Editing a nanobody against a helix-turn-helix protein from Solimonas

The site on this target poses a mixed chemical problem. Its helices and loops offer a shallow, largely greasy surface of alanines and leucines, interrupted by a lysine, a serine and exposed backbone groups. A binder has to cover the greasy parts closely while still giving the polar groups partners. The target is a DNA-binding helix-turn-helix domain-containing protein from Solimonas sp. K1W22B-7, and the binder is a nanobody. All structures and binding effects described here are computed predictions; none has been measured.

Target sequence: MEQTQALEIIRSLAKGADPATGEALPAEHVCLQADVLSALSLAMEALQRAASAQKKNQGLPPSTGKPWAPDEDQALVAAFDAGSTIKQLAAAHLRTNGAVRSRLMKLGKIDPHQKP
Starting nanobody sequence: QVQLVESGGGSVQAGGSLRLSCAASGNISNIHAVGWFRQAPGKEREGVAALQTLLGDTYYADSVKGRFTVSLDNAKNTVYLQMNSLKPEDTALYYCAAGKRFGLGYVFKPEWYNYWGQGTQVTVSA

Computed backbone of the complex, before any changes:
Amino acid sequence: MEQTQALEIIRSLAKGADPATGEALPAEHVCLQADVLSALSLAMEALQRAASAQKKNQGLPPSTGKPWAPDEDQALVAAFDAGSTIKQLAAAHLRTNGAVRSRLMKLGKIDPHQKP
Amino acid sequence: QVQLVESGGGSVQAGGSLRLSCAASGNISNIHAVGWFRQAPGKEREGVAALQTLLGDTYYADSVKGRFTVSLDNAKNTVYLQMNSLKPEDTALYYCAAGKRFGLGYVFKPEWYNYWGQGTQVTVSA
Repeated sequence: MEQTQALEIIRSLAKGADPATGEALPAEHVCLQADVLSALSLAMEALQRAASAQKKNQGLPPSTGKPWAPDEDQALVAAFDAGSTIKQLAAAHLRTNGAVRSRLMKLGKIDPHQKP
Repeated sequence: QVQLVESGGGSVQAGGSLRLSCAASGNISNIHAVGWFRQAPGKEREGVAALQTLLGDTYYADSVKGRFTVSLDNAKNTVYLQMNSLKPEDTALYYCAAGKRFGLGYVFKPEWYNYWGQGTQVTVSA
């Protein structure tokens, strides 16, 4: 489970809402009680700090994990065909080398069995 | 225990503005909801605006949406109700309330609130 998804679930519970449906929790639900709400608040703060520290400590580029839009695919392919290396493309697109290589394989520009 | 002290009530002509304040003191660490309620003569007490303290989410009665804004200053432990475009129908005794519980469908239910202020009068003349 991604930390962002876990935070969204915990935020829904702290609002008194069902994370799956968005509907109000019943009046007797444990997540509406003071001590559980306080615990959820502390958990949200800890997760937010951990997510920020982990992303920073991993040195991950800003676009890591974002989907590839058609315009970005076109720019990637054009630069690859012009001779840009995987490293250069990763820097230009703010993504990892692995993400760029994987996307070029999906787009048919490189052979999956041609691994450095 | 939590103590709540309202201020800022008064008289104003229709179309005017007032800002109510609710200063909280005591052990507020377990307060998860703050609400403003009002009671006009001959009517039942009704919820006006509420704020969830953990996330800062706000809730409004339909009769005041777009005119009233609730906010919290955590540094001062003070909740505000900004009341704009006031109408004679807004004339009431306004109460600040604080609750240990929070539930999305229960923000305007007085029985969900543990602590209450003394009330401040708002009078809006035609």

Residues are numbered sequentially along each chain as shown. In the starting model, His32 in CDR1 packs on the target's Ala34 and Leu37 and hydrogen-bonds to its Ser38. From CDR2, Leu54 and Leu55 add greasy contacts, Gln52 hydrogen-bonds to the backbone of the target's Ala14, and Asp57 forms a salt bridge with its Lys15. CDR3 supplies the rest through Arg101, Phe102, Tyr106 and Trp112, which cover the stretch from the target's Ala27 to Gln33 and reach Lys15. Each mutant below is compared with the best design so far, called the parent sequence.

1. The first mutant carries two edits, Asn30 to Gln in CDR1 and Trp112 to Phe in CDR3. With both in place, the binder is predicted to hold on to the target more tightly than the parent sequence does. Asn30 makes only slight contact with the target's Ala34 and Ser38, whereas Gln30 hydrogen-bonds to its Asp35, perhaps because the side chain is longer. Phe112 keeps the packing of Trp112 on the target's Ala27 and Leu32, and the binder's Tyr106 gains a hydrogen bond to the backbone of Leu25. The two edits cannot be credited separately. Both are carried forward.

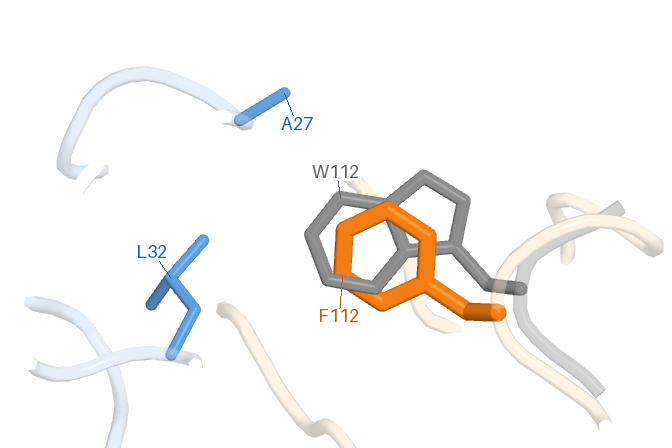
Trp112 to Phe in the binder, with the old side chain in gray, the new one in orange, and the target's Ala27 and Leu32 in blue. Each close-up shows one of several predicted models, with close polar atoms joined by dashes; the text follows the consensus of the predictions, so the two can differ.

2. The next mutant carries His32 to Ser in CDR1, and its modelled binding to the target is weaker than that of the parent sequence. His32 packs on the target's Ala34 and Leu37 and hydrogen-bonds to its Ser38. Ser32 only grazes the first two and loses the hydrogen bond, probably because it is too small to fill the space. The binder's Leu104 also loses its packing on the target's Ala24. The parent sequence stays as it was.

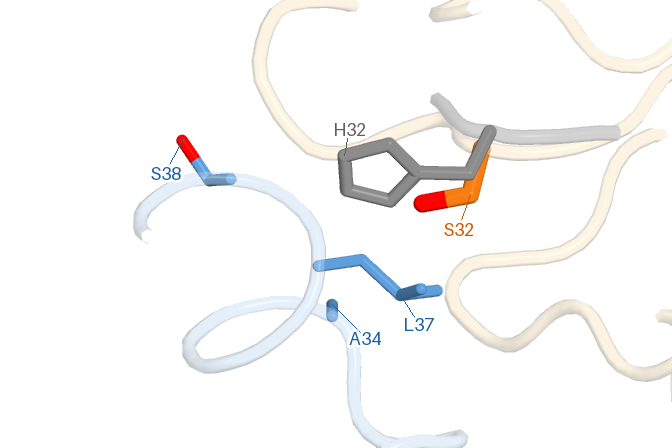
His32 to Ser in the binder, drawn with the target's Ala34, Leu37 and Ser38.

3. Phe102 to Leu, in CDR3, is set against the parent sequence, and its predicted binding to the target is far inferior. Phe102 packs on the target's Lys15, and its backbone hydrogen-bonds with the backbone of Leu32. With Leu102 the model no longer places the binder reliably, so no replacement contacts can be read. A likely reason is that leucine, though greasy, lacks the flat aromatic ring that lies against the lysine. The edit is dropped.

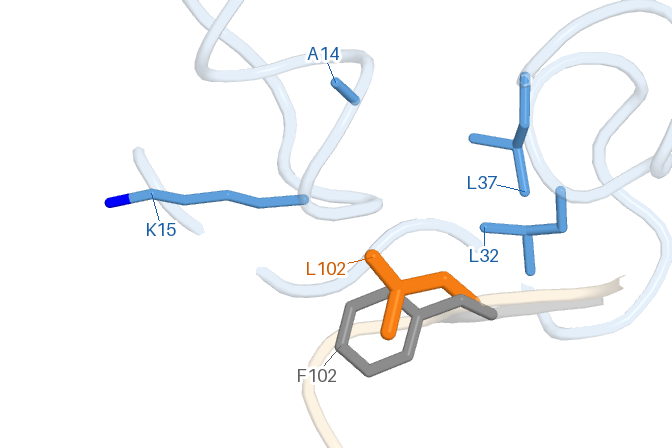
Phe102 to Leu in the binder, drawn with the target's Ala14, Lys15, Leu32 and Leu37.

4. The predicted binding call for Leu104 to Glu, in CDR3, is essentially no change. Leu104 packs on the target's Ala24, and its backbone hydrogen-bonds with that of Lys15. Glu104 keeps the backbone bond but gives up the packing, and the binder's Leu55 loses its contact with the target's Arg11. The surviving backbone bond, which does not depend on the side chain, may help explain the tolerance. The edit is not carried forward.

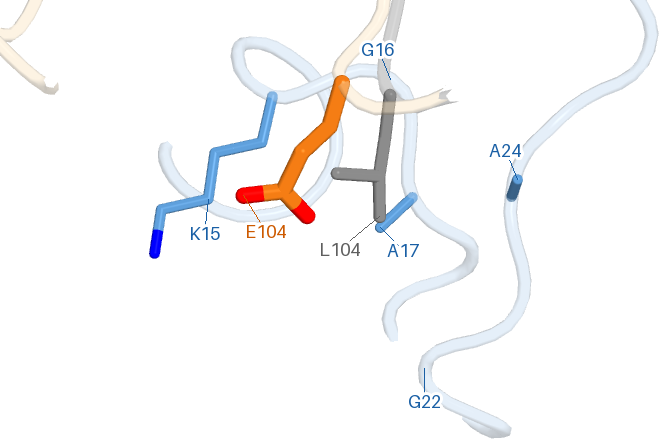
Leu104 to Glu in the binder, drawn with the target's Lys15, Gly16, Ala17, Gly22 and Ala24.

5. This mutant pairs Gly103 to Asn with Leu104 to Ile, neighbors in CDR3. For binding to the target, the pair is predicted to be strongly detrimental. Gly103 sits lightly against the target's Lys15, Gly16 and Leu32, while Leu104 has the backbone bond to Lys15 and the packing on Ala24. The mutant yields no dependable placement, so its own contacts are unknown. Asparagine may bring too much bulk to a spot where glycine has no side chain, but the pair alone cannot show which edit is responsible. The parent sequence is kept.

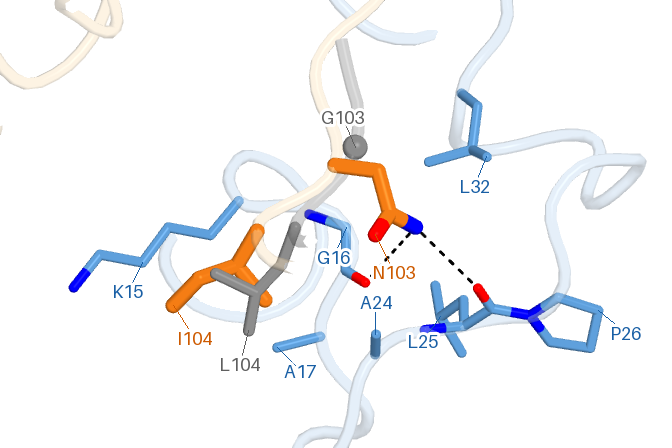
Gly103 to Asn and Leu104 to Ile in the binder, drawn with the target's Lys15, Gly16, Ala17, Ala24, Leu25, Pro26 and Leu32.

6. Effect on affinity of Lys100 to Glu, in CDR3: none expected, or close to it. Lys100 brushes the target's Ala34 and Leu37, and Glu100 does the same. The binder's Leu55 loses its packing on the target's Arg11. Reversing the charge probably matters little here because the residues it touches are uncharged. The parent sequence remains in place.

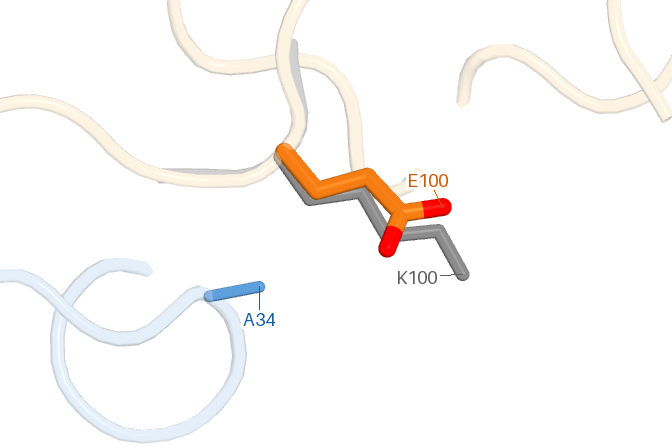
Lys100 to Glu in the binder, drawn with the target's Ala34.

7. With Phe112 to Tyr, in CDR3, the binder is predicted to hold on to the target far more loosely than the parent sequence does. Phe112 packs on the target's Ala27 and Leu32. The model finds no trustworthy arrangement for Tyr112, so its contacts cannot be compared. The two side chains differ only by a hydroxyl, and a plausible reading is that this polar group is poorly accommodated against an alanine and a leucine. The edit is discarded.

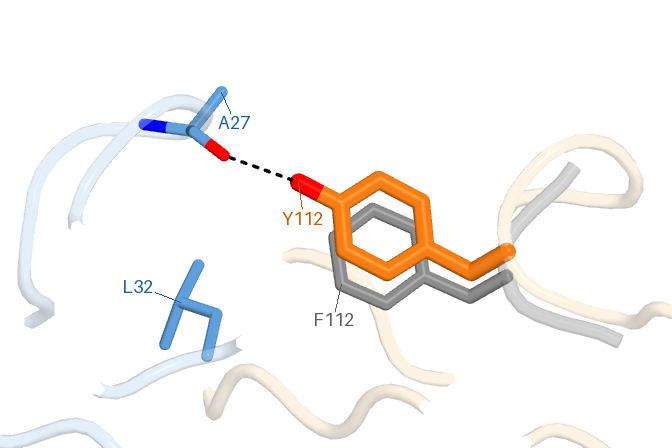
Phe112 to Tyr in the binder, drawn with the target's Ala27 and Leu32.

8. Arg101 to Val, in CDR3, gives a mutant whose predicted binding to the target is much weaker than that of the parent sequence. Arg101 packs on the target's Leu32 and Gln33, one greasy and one polar. The Val101 model is too uncertain to show what takes its place. Valine is shorter and uncharged, so it probably cannot span both neighbors as arginine does. The parent sequence carries on unchanged.

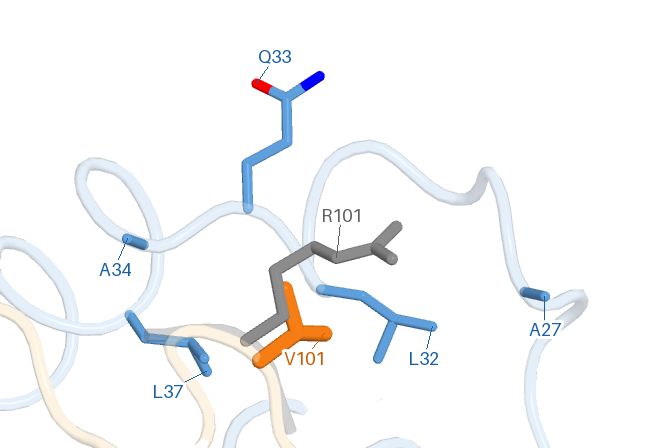
Arg101 to Val in the binder, drawn with the target's Ala27, Leu32, Gln33, Ala34 and Leu37.

9. Two CDR1 edits, Gln30 to Asn and His32 to Tyr, are set together against the parent sequence, and the predicted binding to the target is inferior. Gln30 loses its hydrogen bond to the target's Asp35, and Asn30 makes no lasting contact. Tyr32 packs on the target's Leu37 and Ser38, but the packing on Ala34 and the hydrogen bond to Ser38 are gone. The binder's Leu54 exchanges the target's Leu37 for Met44. The lost polar contacts may account for the drop, though the share of each edit is unknown. Neither is kept.

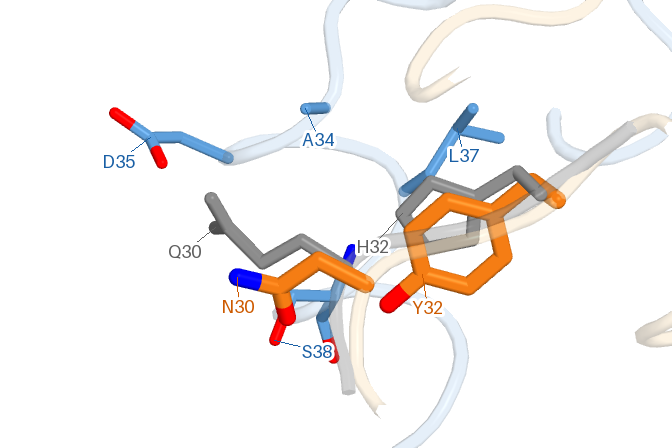
Gln30 to Asn and His32 to Tyr in the binder, drawn with the target's Ala34, Asp35, Leu37 and Ser38.

10. For the CDR3 pair Arg101 to Tyr and Tyr106 to Met, the predicted binding call is a large loss. Arg101 packs on the target's Leu32 and Gln33. Tyr106 packs on the target's Pro26, Ala27 and Leu32, and its side chain hydrogen-bonds to the backbone of Leu25 and Ala27. No reliable pose emerges for the mutant. Methionine has no hydroxyl with which to keep those hydrogen bonds, which may contribute, but the effects of the two edits cannot be separated. The parent sequence stands.

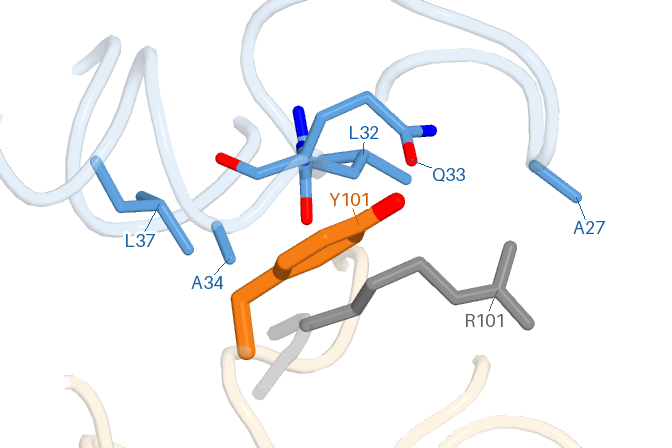
Arg101 to Tyr in the binder, laid onto the earlier design's pose and drawn with the target's Ala27, Leu32, Gln33, Ala34 and Leu37.

11. For binding to the target, Phe102 to His is predicted to be about neutral. His102 retains both the packing on the target's Lys15 and the backbone-to-backbone hydrogen bond with Leu32. The binder's Asp57 loses its salt bridge with Lys15. Histidine is also a flat aromatic, which probably lets it stand in for phenylalanine where leucine does not. With no clear advantage, the edit is not adopted.

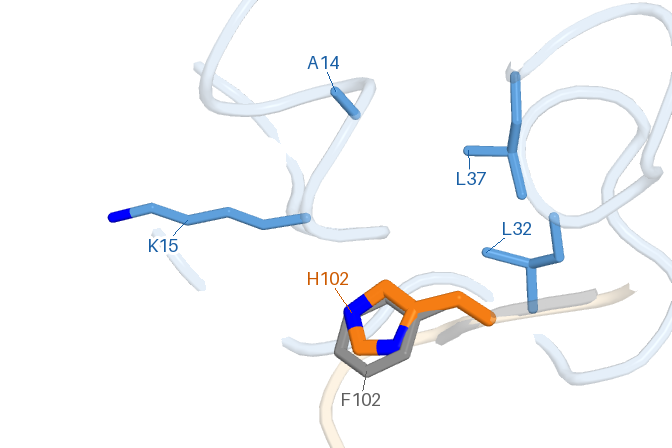
Phe102 to His in the binder, drawn with the target's Ala14, Lys15, Leu32 and Leu37.

12. Expected effect on affinity of Leu104 to Ile, on its own: beneficial. Ile104 keeps the backbone hydrogen bond with the target's Lys15 and the packing on Ala24, and adds packing on Lys15 itself. The extra greasy contact is a reasonable explanation. This also clarifies the earlier pair: since isoleucine alone is predicted to help in the same parent sequence, suspicion for that loss falls on Asn103, alone or in combination with Ile104. Ile104 is carried forward.

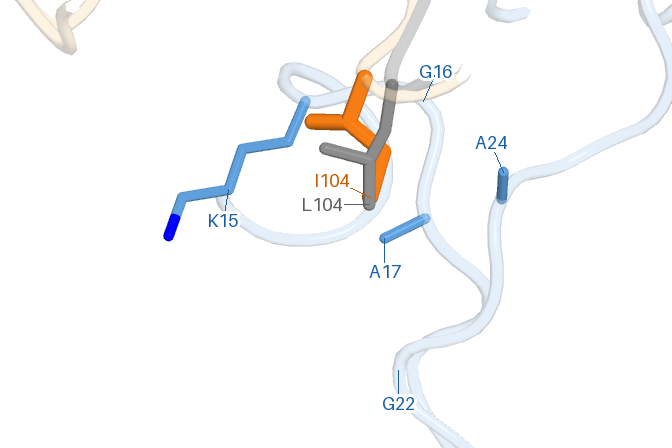
Leu104 to Ile in the binder, drawn with the target's Lys15, Gly16, Ala17, Gly22 and Ala24.

13. With Gln52 to Ser, in CDR2, the binder is predicted to hold on to the target more tightly than the new parent sequence does. Gln52 hydrogen-bonds to the backbone of the target's Ala14, while Ser52 makes no steady contact. The binder's Leu55 gains packing on Ala14, but Leu54 loses the target's Ser41 and Asp57 loses its salt bridge with Lys15. On balance, these contacts do not explain the gain. Ser52 is carried forward.

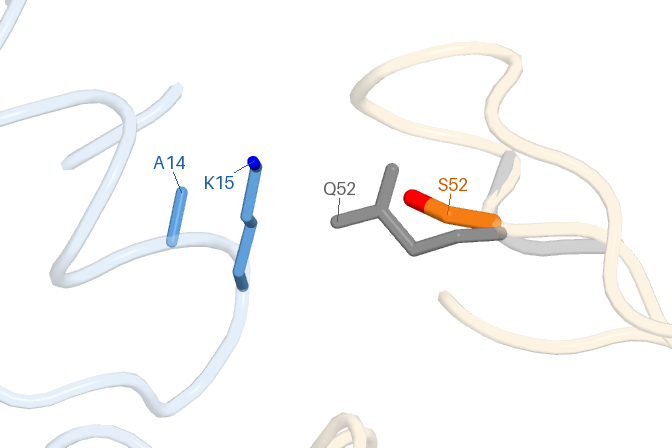
Gln52 to Ser in the binder, drawn with the target's Ala14 and Lys15.

14. This mutant combines Asp57 to Ser in CDR2 with Phe102 to Thr in CDR3, and its predicted binding to the target is far weaker than that of the parent sequence. Asp57 now has only a faint contact with the target's Lys15, while Phe102 packs on that lysine and keeps its backbone bond with Leu32. The mutant's pose is too uncertain to interpret. Threonine is small and has no ring, which may matter, but the pair does not isolate either edit. Both are dropped.

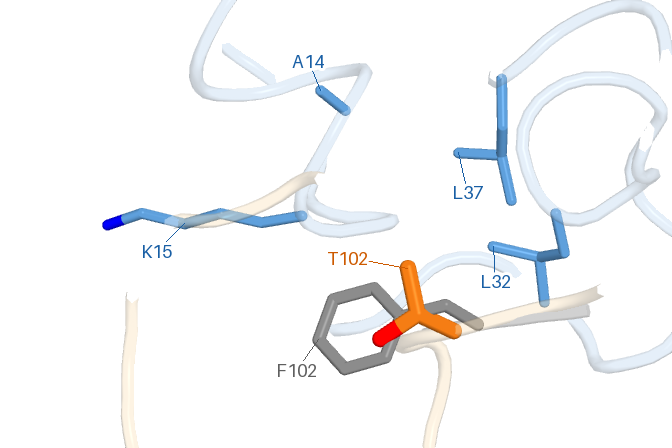
Phe102 to Thr in the binder, laid onto the earlier design's pose and drawn with the target's Ala14, Lys15, Leu32 and Leu37.

15. Phe102 to Val is tried alone against the parent sequence, and its predicted binding to the target is far inferior. Here the new contacts can be seen: Val102 packs on the target's Leu37, but the packing on Lys15 and the backbone hydrogen bond with Leu32 are both lost. Valine is smaller and not aromatic, so it probably cannot cover the lysine as phenylalanine does. The parent sequence is retained.

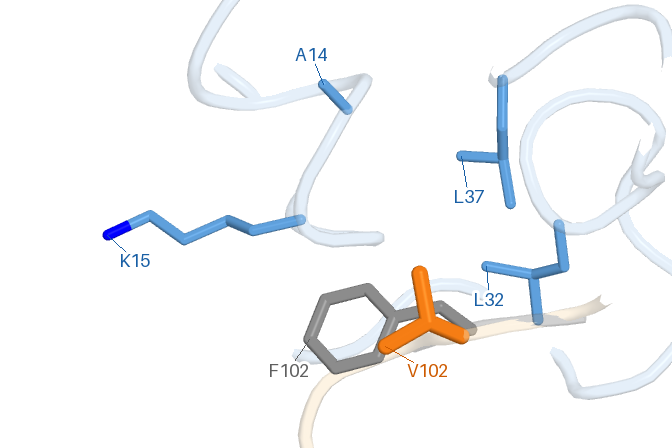
Phe102 to Val in the binder, drawn with the target's Ala14, Lys15, Leu32 and Leu37.

16. The predicted binding call for Leu55 to Phe in CDR2 with Phe102 to Ile in CDR3 is a large loss. Leu55 packs on the target's Ala14, Lys15 and Met44, and Phe102 has its usual contacts with Lys15 and Leu32. The model does not settle on a pose for the mutant. Isoleucine, like the other replacements without a ring, may fail to cover Lys15, but any contribution from Phe55 remains unresolved. Neither edit is kept.

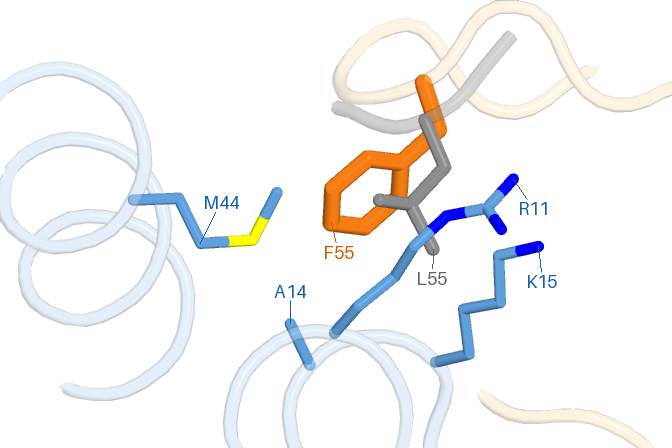
Leu55 to Phe in the binder, drawn with the target's Arg11, Ala14, Lys15 and Met44.

The best design overall is therefore the parent sequence that emerges from the Gln52 to Ser edit. It differs from the start by Gln30, Ser52, Ile104 and Phe112, and is predicted to bind far more strongly than the starting nanobody.

Final nanobody sequence: QVQLVESGGGSVQAGGSLRLSCAASGNISQIHAVGWFRQAPGKEREGVAALSTLLGDTYYADSVKGRFTVSLDNAKNTVYLQMNSLKPEDTALYYCAAGKRFGIGYVFKPEFYNYWGQGTQVTVSA

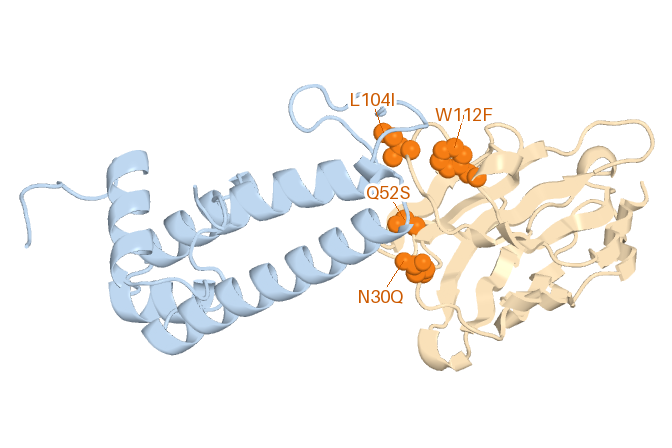
The whole final complex, with the target in pale blue, the binder in pale orange, and the side chains that differ from the start as orange spheres.

What this target wants, as far as the predictions go, is a CDR3 that fits closely, supported by CDR1 and CDR2. At binder position 102 they favor a flat aromatic over the target's Lys15: phenylalanine and histidine serve about equally, while leucine and valine are each heavily penalized alone, and threonine and isoleucine fail in pairs. Position 112 favors a ring without a hydroxyl against the target's Ala27 and Leu32. Position 104 favors isoleucine, though leucine and glutamate are workable.

Arginine is favored at position 101, where valine is costly. Tyrosine at 106 looks worth keeping for its backbone hydrogen bonds, although its replacement was tested only alongside a change at 101. Glycine at 103 is also best left alone, on indirect evidence. In CDR1, histidine at 32 is favored over serine, and probably over tyrosine. Glutamine at 30 appears helpful through the target's Asp35, but was never tested by itself.

CDR2 is harder to read. Serine at 52 is favored despite making no steady contact, and the salt bridge from Asp57 seems dispensable, since it is absent from the final interface. Leu55 packs well, and its one replacement came paired with a change at 102. The predictions advise against trading away the ring at 102, adding a hydroxyl at 112, or shortening the side chain at 101.